Side-chain swaps in a nanobody against a poppy pentatricopeptide repeat protein

The target was a pentatricopeptide repeat-containing protein from Papaver somniferum.

Target sequence: MHVGSSLIEMYAKCGNLTDAEYVFHAMPTRDMISWNSIIKAYSQNGYPKKAIMHFRKMTEEEGIKPTSTTFVAVLSACSHSGLVDEGLTFLRQ

Starting nanobody, numbered sequentially: QVQLQESGGGLVQAGGSLRLSCAASGNDFSRLVAGWYRQAPGKEREFVAGIFRSRYTSYADSVKGRFTISRDNAKNTVYLQMNSLKPEDTAVYYCAVLVSRSVSEDDYDLYWGQGTQVTVSS

Predicted structure:
């Protein structure tokens, strides 16, 4: 339901992951849009483990194909962990 | 430690093709997601393509039908086949790979390659 996904995104922008999670789990059906919304919510709020966990549930358990939005959200969630390694990349050239 | 080696960039005429490679070496790691980004001069880095394990792929609208991401798990290598290249595809292309830090696969780090220049002349 598009209203539910919009609420998830709204709560996520406000930093209210508790209500975003509640909306996600209260939805009668969860489709690609709702999964993208909750994964993006975790990514934007600095929860990489939860972003990855929901990505795996979406793809491996529910069989829902990820979109470019899904991939960007998951990769962005983990980008800060690679900053030190980016500095070391020059030494590996 | 994971090491990424990109190759395959260069100069090509519009309508041509290039194949980018991103080889990962080092310790055995679970690699969940790999992707390609690009950054043209004066623009923000943008998503190009992503692959989950060896199953699901997705592409930016600007490259759909022209680019194909794939991976060879035995070689720990991710590829980007770029066909029907246009001058607007000119950019530095970066490989990104999520690698598990732990046996439990509950922690991941994102590794970036150093980038490879792709120049498409008209």
């Amino acid at each position: 339901m598009h209203v539910g996904s919009s609420l998830i995104e709204m709560y996520a922008k406000c930093g209210n992951l508790t209500d975003a999670e509640y909306v996600f789990h209260a939805m009668p059906t969860r489709d690609m849009i709702s999964w993208n919304s909750i994964i993006k919510a975790y990514s934007q709020n600095g929860y990489p483990k939860k972003a990855i966990m929901h990505f795996r549930k979406m793809t491996e358990e529910e069989g829902i194909k990820p979109t470019s939005t899904t991939f960007v959200a998951v990769l962005s969630a983990c980008s800060h962990s690679g900053l030190v390694d980016e500095g070391l990349t020059f030494l590996r050239q | 430690q994971v090491q990424l080696q990109e190759s395959g960039g260069g100069l090509v005429q519009a309508g041509g093709s290039l194949r980018l490679s991103c080889a990962a070496s080092g310790n055995d790691f679970s690699r969940l997601v790999a992707g390609w980004y690009r950054q043209a001069p004066g623009k923000e880095r943008e998503f190009v393509a992503g692959i989950f394990r060896s199953r699901y792929t997705s592409y930016a609208d600007s490259v759909k039908g022209r680019f194909t991401i794939s991976r060879d798990n035995a070689k720990n290598t991710v590829y980007l086949q770029m066909n029907s290249l246009k001058p607007e595809d000119t950019a530095v292309y970066y490989c990104a790979v999520l690698v598990s830090r732990s046996v439990s696969e509950d922690d991941y780090d994102l590794y970036w390659g150093q980038g490879t220049q792709v120049t498409v002349s008209s």

All structures and binding changes here are computed predictions, not experimental observations.

The first mutant was Asp107Ile in the nanobody's CDR3, where the aspartate formed a salt bridge with the target's Lys49. Swapped into the starting design, which was the initial template, it left predicted binding about the same. The isoleucine found no stable contact, and the nanobody's Tyr56 lost touch with target Lys65. The salt bridge was apparently dispensable, and the template stayed.

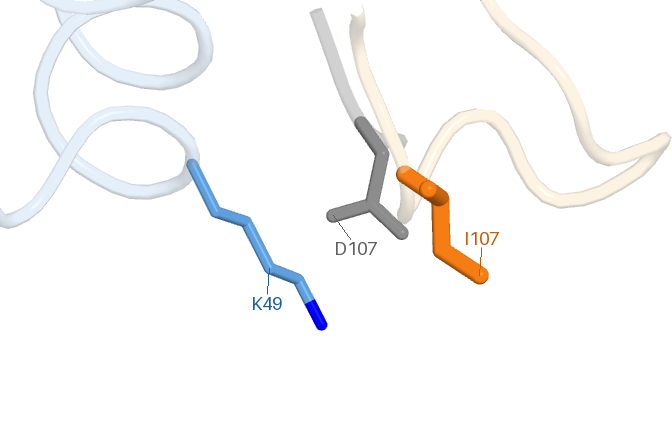
Asp107Ile beside target Lys49, with the old side chain gray, the new one orange and target residues blue. The close-ups each come from a single predicted structure, whose polar contacts are dashed; the text follows the consensus of the predictions, so the two can differ.

Next came Tyr56Lys in CDR2. The tyrosine lay against the target's Thr59, Lys65 and Pro66. As far as predicted binding went, this swap was strongly detrimental. The mutant could not be placed reliably on the target. A lysine probably could not replace the ring's broad packing surface, and it would bring a positive charge near target Lys65.

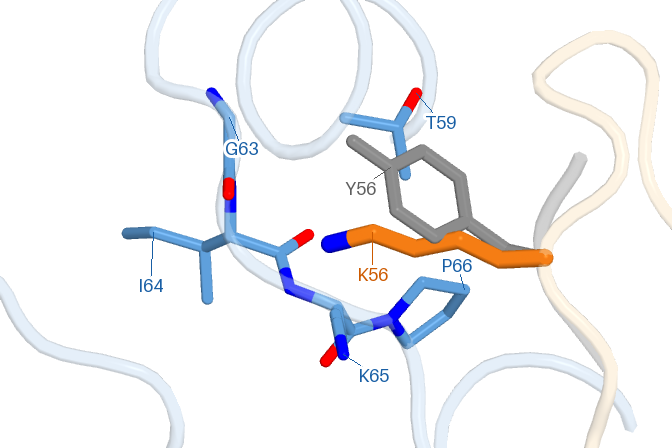
Tyr56Lys with target Thr59, Lys65 and Pro66.

Tyr56Leu/Ser58Pro replaced the same tyrosine along with Ser58, which touched the target's Thr67 and Phe71 and hydrogen-bonded to the backbone of its Ser68. The takeaway was that modelled binding deteriorated sharply. No convincing complex emerged. Leucine lacks the flat ring and proline could distort the CDR2 strand, so either might have been responsible.

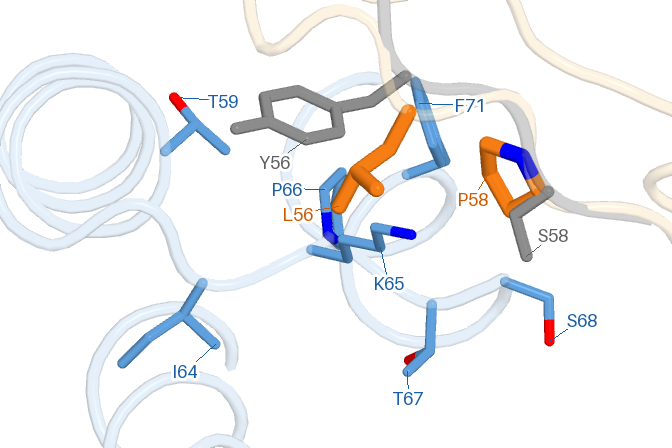
Tyr56Leu/Ser58Pro with target Thr59, Pro66, Thr67, Ser68 and Phe71.

Phe52Met/Ser58Pro/Asp106Leu/Leu110Met spanned CDR2 and CDR3. On the target, Phe52 rested against Phe55, Thr59, Glu60 and Phe71, Ser58 lay by Thr67, Asp106 grazed Lys49, and Leu110 covered Leu75, Cys78 and Ser79. Put into the template, the set severely impaired predicted binding. Its position on the target was uncertain. The recurring proline was a suspect, but nothing isolated it.

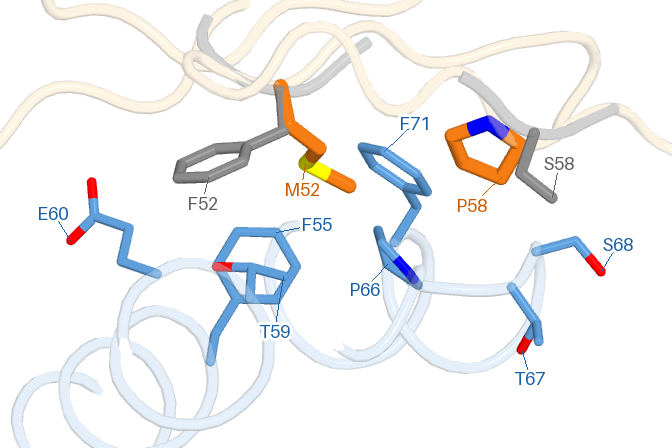
Phe52Met and Ser58Pro with target Phe55, Thr59, Glu60, Thr67 and Phe71.

Phe52Gly/Ser58Leu/Tyr108Asp/Asp109Asn changed those two CDR2 positions again, plus Tyr108, which leaned on target Ile52, and Asp109, which brushed target Ser81. For computed binding, the combination was highly detrimental. There was no dependable binding geometry. Removing both aromatic rings plausibly stripped away nonpolar packing, while leucine may have crowded position 58.

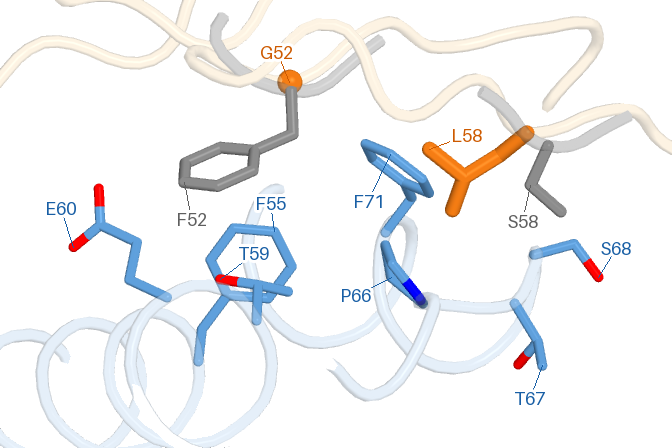
Phe52Gly and Ser58Leu with target Phe55, Thr59, Thr67 and Phe71.

Phe52Arg/Ser58Gly/Tyr108Trp/Leu110Ile revisited the CDR2 pair flanking target Phe71 and the CDR3 residues on target Ile52 and Leu75. Here, predicted binding deteriorated badly. Without a trustworthy complex, the cause remained open. One possibility is that arginine was a poor match for the patch around the target's Phe55 and Phe71.

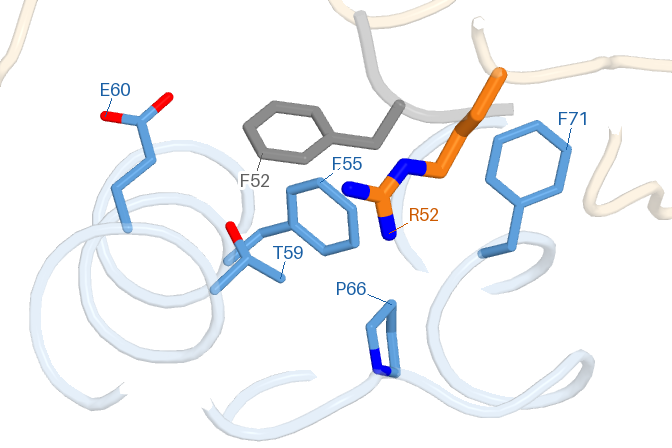
Phe52Arg with target Phe55, Thr59, Glu60 and Phe71.

Thr57Ile/Ser58Met paired Thr57, which only skimmed the target's Pro66 and Phe71, with Ser58 and its hydrogen bond to the target backbone. In the template, these swaps greatly weakened modelled binding. The mutant had no well-defined placement. Both side chains grew, perhaps too much for a strand running so close to the target.

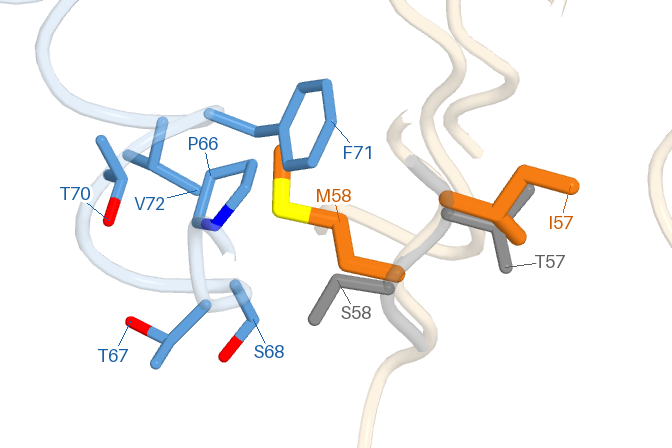
Thr57Ile/Ser58Met with target Pro66, Thr67, Ser68 and Phe71.

Ser58Ala simply removed the hydroxyl from the serine that touched target Thr67 and Phe71 and bonded to the Ser68 backbone. As far as predicted binding went, it was beneficial, and this mutant became the template. Alanine kept the packing on Thr67 and Phe71 without the hydrogen bond. A methyl group likely suited this snug spot, where burying a hydroxyl may have cost more than its bond repaid. Losing that bond was therefore unlikely to explain the earlier mutants at position 58.

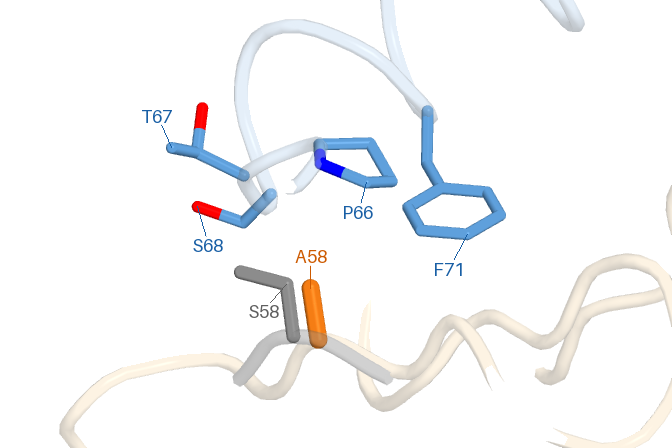
Ser58Ala with target Pro66, Thr67, Ser68 and Phe71.

Gly50Asp added a side chain at a CDR2 position that only just reached the target's Phe71. The takeaway was a steep fall in predicted binding. No credible complex formed in the calculation. A carboxylate pushed toward a phenyl ring would probably be both cramped and deprived of water.

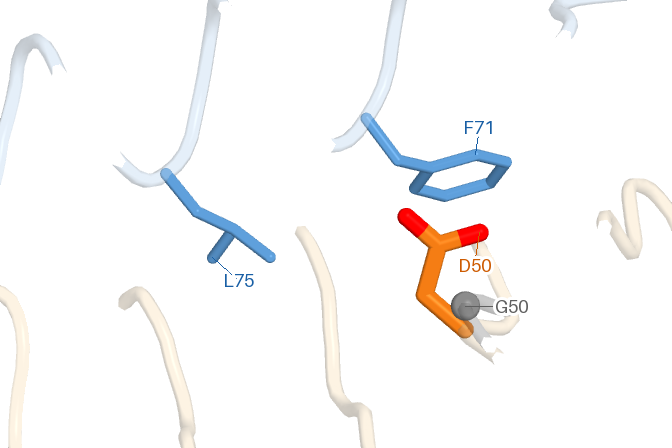
Gly50Asp with target Phe71 and Leu75.

Phe52His/Arg53Lys changed the ring on the target's Phe55, Thr59, Glu60 and Phe71, and an arginine that paired with target Glu60 while sitting near the like-charged Arg56. Swapped into the template, the pair boosted predicted binding and was carried forward. His52 still touched Phe55, Thr59 and Phe71 and added a hydrogen bond to Thr59, while Lys53 kept both charge interactions. Elsewhere, the nanobody's Leu32 reached target Phe55, its Tyr56 bonded to the backbone of target Gly63, and its Glu105 made a backbone hydrogen bond with target Arg56. A smaller, more polar residue at 52 may have let the loop settle better, though the swaps were not tested separately.

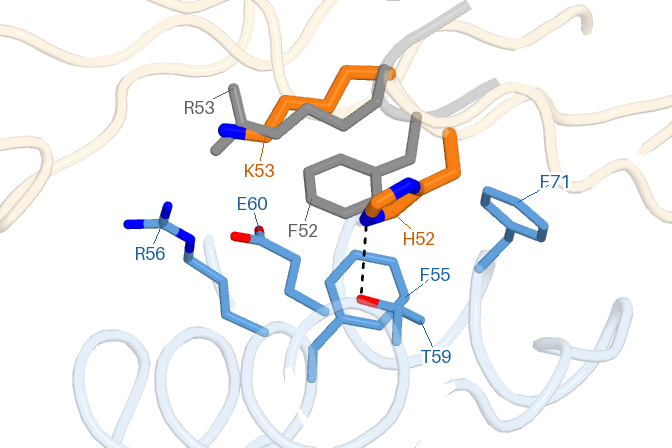
Phe52His/Arg53Lys with target Phe55, Arg56, Thr59, Glu60 and Phe71.

Leu98Phe enlarged a CDR3 residue that, in the current template, sat against the target's Ile52 and Cys78. For modelled binding, this was very detrimental. The mutant's placement became unreliable. Since both side chains are hydrophobic, shape was the likely problem, with a rigid ring too bulky for the space against the target helices.

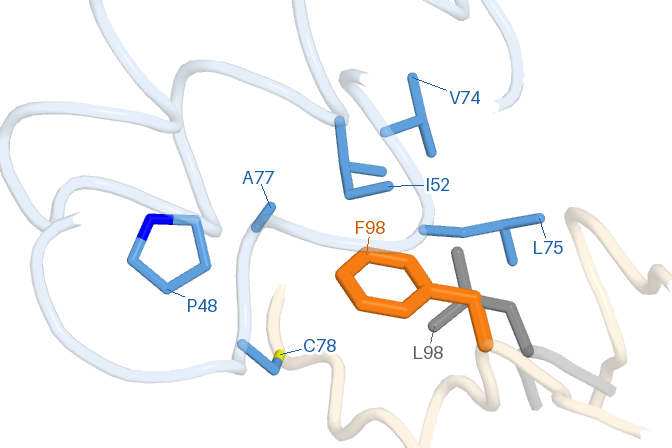
Leu98Phe with target Ile52, Val74, Leu75 and Cys78.

Leu32Ile/Ala58Lys/Tyr59Leu/Asp107Glu involved all three CDRs. On the target, Leu32 touched Phe55 and Arg56, Ala58 fitted against Thr67, Ser68 and Phe71, Tyr59 grazed Ser68, and Asp107 paired with Lys49. The upshot was that predicted binding deteriorated drastically. No clear binding mode was found. A long, charged lysine in the small space at 58 was a plausible cause, though the other swaps could have contributed.

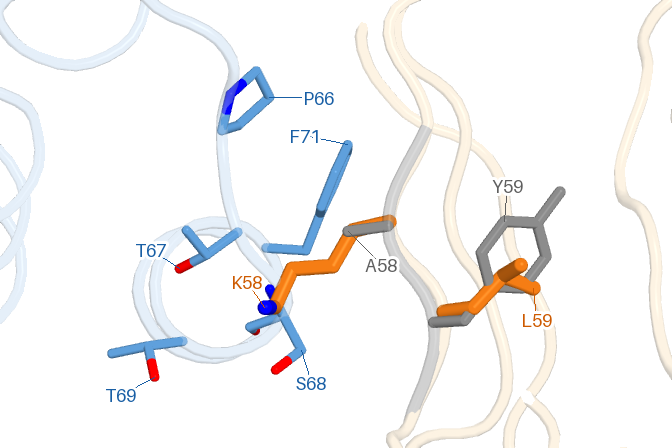
Ala58Lys and Tyr59Leu with target Thr67, Ser68 and Phe71.

In Ala34Ser/His52Thr/Tyr56Phe/Ser100Glu, neither Ala34 nor Ser100 had a lasting target contact. His52 touched target Phe55, Thr59 and Phe71, bonding to Thr59, and Tyr56 lay on target Thr59, Lys65 and Pro66, bonding to the Gly63 backbone. Introduced together, these swaps boosted computed binding and gave a new template.

Ser34 still made no steady contact. Thr52 kept the packing without the hydrogen bond, Phe56 lost its bond but spread onto target Gly63 and Ile64, and Glu100 formed a salt bridge with target Arg56. Target Glu60 traded its salt bridge with the nanobody's Lys53 for hydrogen bonds with Ser54. The nanobody's Leu32 moved from target Phe55 to Glu60, and its Glu105 let go of target Arg56. The new charge pair and broader ring packing were plausible contributors, but no single swap could be credited.

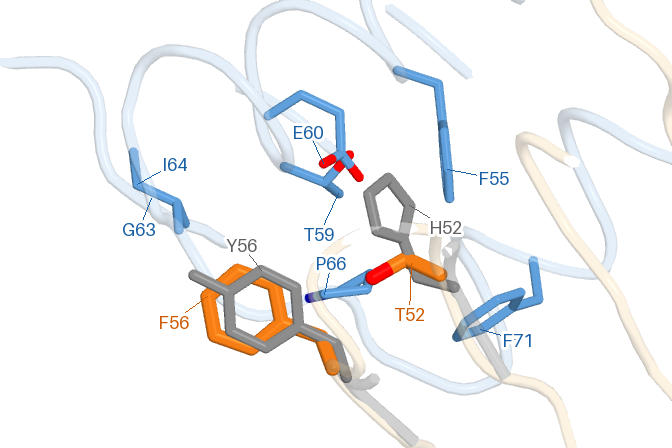
His52Thr and Tyr56Phe with target Phe55, Thr59, Gly63, Ile64, Pro66 and Phe71.

Gly50Val/Tyr59Asp/Asp109Phe/Leu110Ile replaced residues that lightly touched the target's Phe71, Ser68 and Leu83, respectively, and a leucine resting on its Cys78. As far as predicted binding went, the set was strongly detrimental. Val50 pressed on Phe71, Asp59 made no stable contact, Phe109 covered Leu83, and Ile110 touched Cys78 and target Val84. The nanobody shifted, however. Its Leu32 regained target Phe55, but Val33 and Tyr37 lost target Leu75, and Phe47 lost target Ser68. Added bulk, possibly at 50, seems to have won local contacts at the expense of central ones.

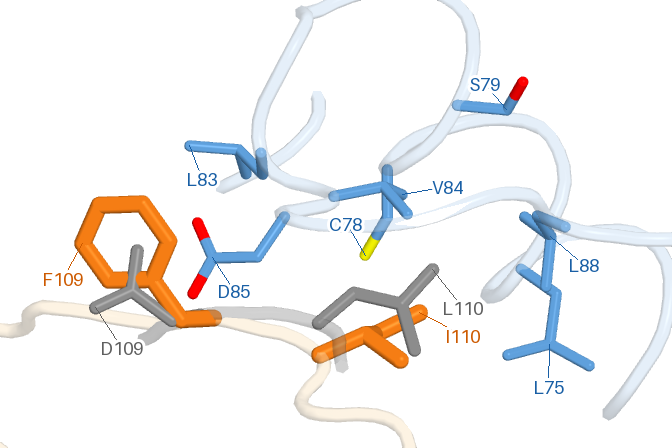
Asp109Phe and Leu110Ile with target Cys78, Leu83 and Val84.

Val33Ala/Glu100Ile/Tyr108Val/Leu110Val altered Val33 on the target's Phe55, Phe71 and Leu75, Glu100 paired with its Arg56, Tyr108 on its Ile52, and Leu110 on its Cys78. The takeaway was that predicted binding deteriorated. Ala33 reached only Phe55, and Ile100 touched Arg56 without a salt bridge. Val108 met target Lys49, Ile52 and Met53, while Val110 stayed on Cys78. The nanobody shifted, gaining contacts with target Phe55, Pro66 and Val74, while its Val103 left Arg56 and its Trp112 left target Leu88. Thinner central packing and the missing charge pair probably outweighed the gains.

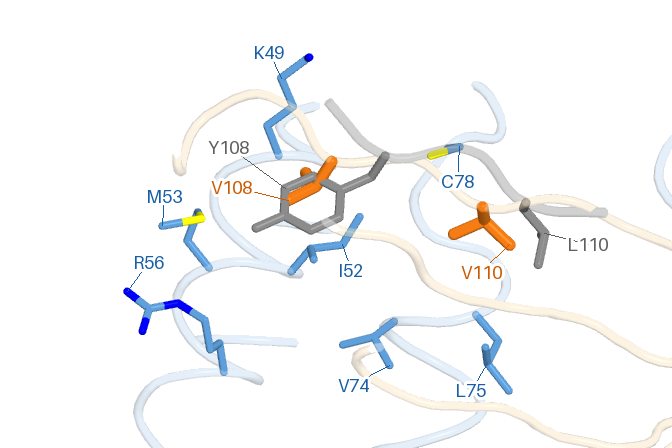
Tyr108Val and Leu110Val with target Lys49, Ile52, Met53 and Cys78.

Lys53Asn/Asp106Leu replaced a lysine near the target's like-charged Arg56 and an aspartate lying against its Lys49. Swapped into the template, the pair impaired modelled binding. Asn53 only brushed target Glu60, while Leu106 touched target Lys49 and Met53 and made a backbone hydrogen bond with Lys49. The nanobody's Leu32 lost Glu60, and its Thr52 lost target Thr59. Relieving the apparent repulsion was not enough, perhaps because the neighboring packing loosened.

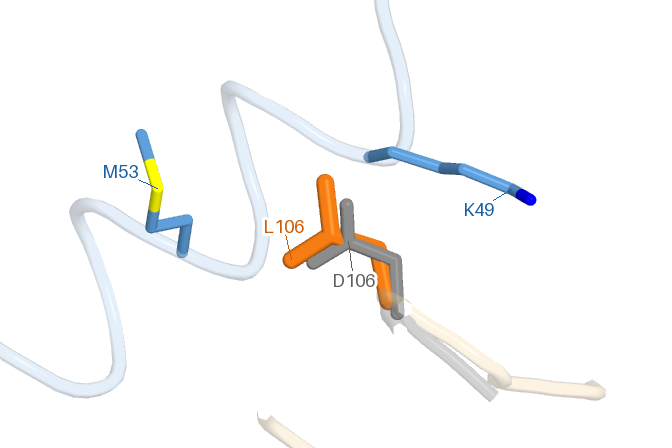
Asp106Leu with target Lys49 and Met53.

Thr57Ala trimmed a CDR2 residue that made a backbone hydrogen bond with the target's Lys65. For predicted binding, it was roughly neutral, and the template was kept. Ala57 only skimmed target Lys65 and Phe71. The nanobody's Glu100 lost its packing on target Arg56, though not the salt bridge. The threonine seemed to contribute little.

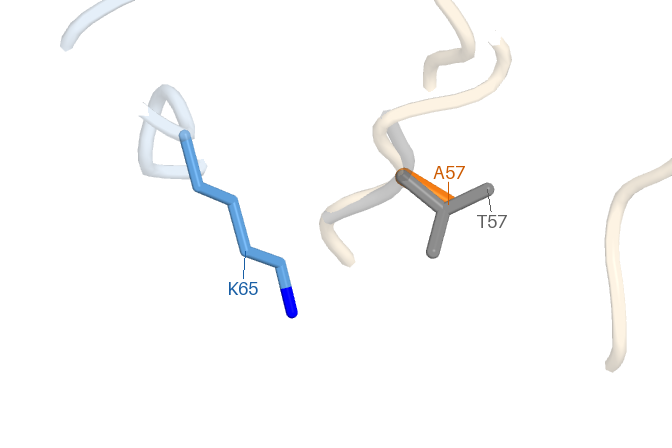
Thr57Ala beside target Lys65.

The best design overall was the template carrying Ala34Ser/Phe52Thr/Arg53Lys/Tyr56Phe/Ser58Ala/Ser100Glu. It was predicted to bind far better than the starting nanobody, with a confidently modelled interface.

Final sequence: QVQLQESGGGLVQAGGSLRLSCAASGNDFSRLVSGWYRQAPGKEREFVAGITKSRFTAYADSVKGRFTISRDNAKNTVYLQMNSLKPEDTAVYYCAVLVERSVSEDDYDLYWGQGTQVTVSS

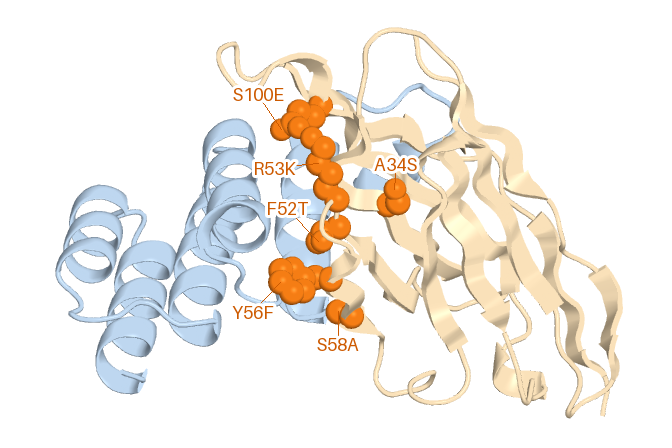
The final complex, with the target pale blue, the nanobody pale orange and side chains that differ from the start as orange spheres.

For this target, the predictions favor a close nonpolar fit over its Phe55, Phe71 and Leu75, supplied by the nanobody's Val33 and framework Tyr37 and Phe47. In CDR2, they favor glycine at 50, alanine at 58 and an aromatic ring at 56 against the target loop from Gly63 to Pro66. Position 52 can be as small and polar as threonine. In CDR3, they favor leucine at 98 against target Ile52 and Cys78, and the best design also kept Tyr108 and Leu110 on that patch.

At the polar edge, the favored design placed Glu100 opposite target Arg56 and Ser54 by target Glu60, although neither was tested alone. The nanobody's Asp107 and Thr57 looked replaceable. The clearest things to avoid are aspartate at 50, lysine at 56 and phenylalanine at 98, each of which sharply lowered predicted binding by itself. Proline or large side chains at 58 also look risky, on evidence from combined swaps only, as does added bulk that pushes the nanobody off the central hydrophobic patch.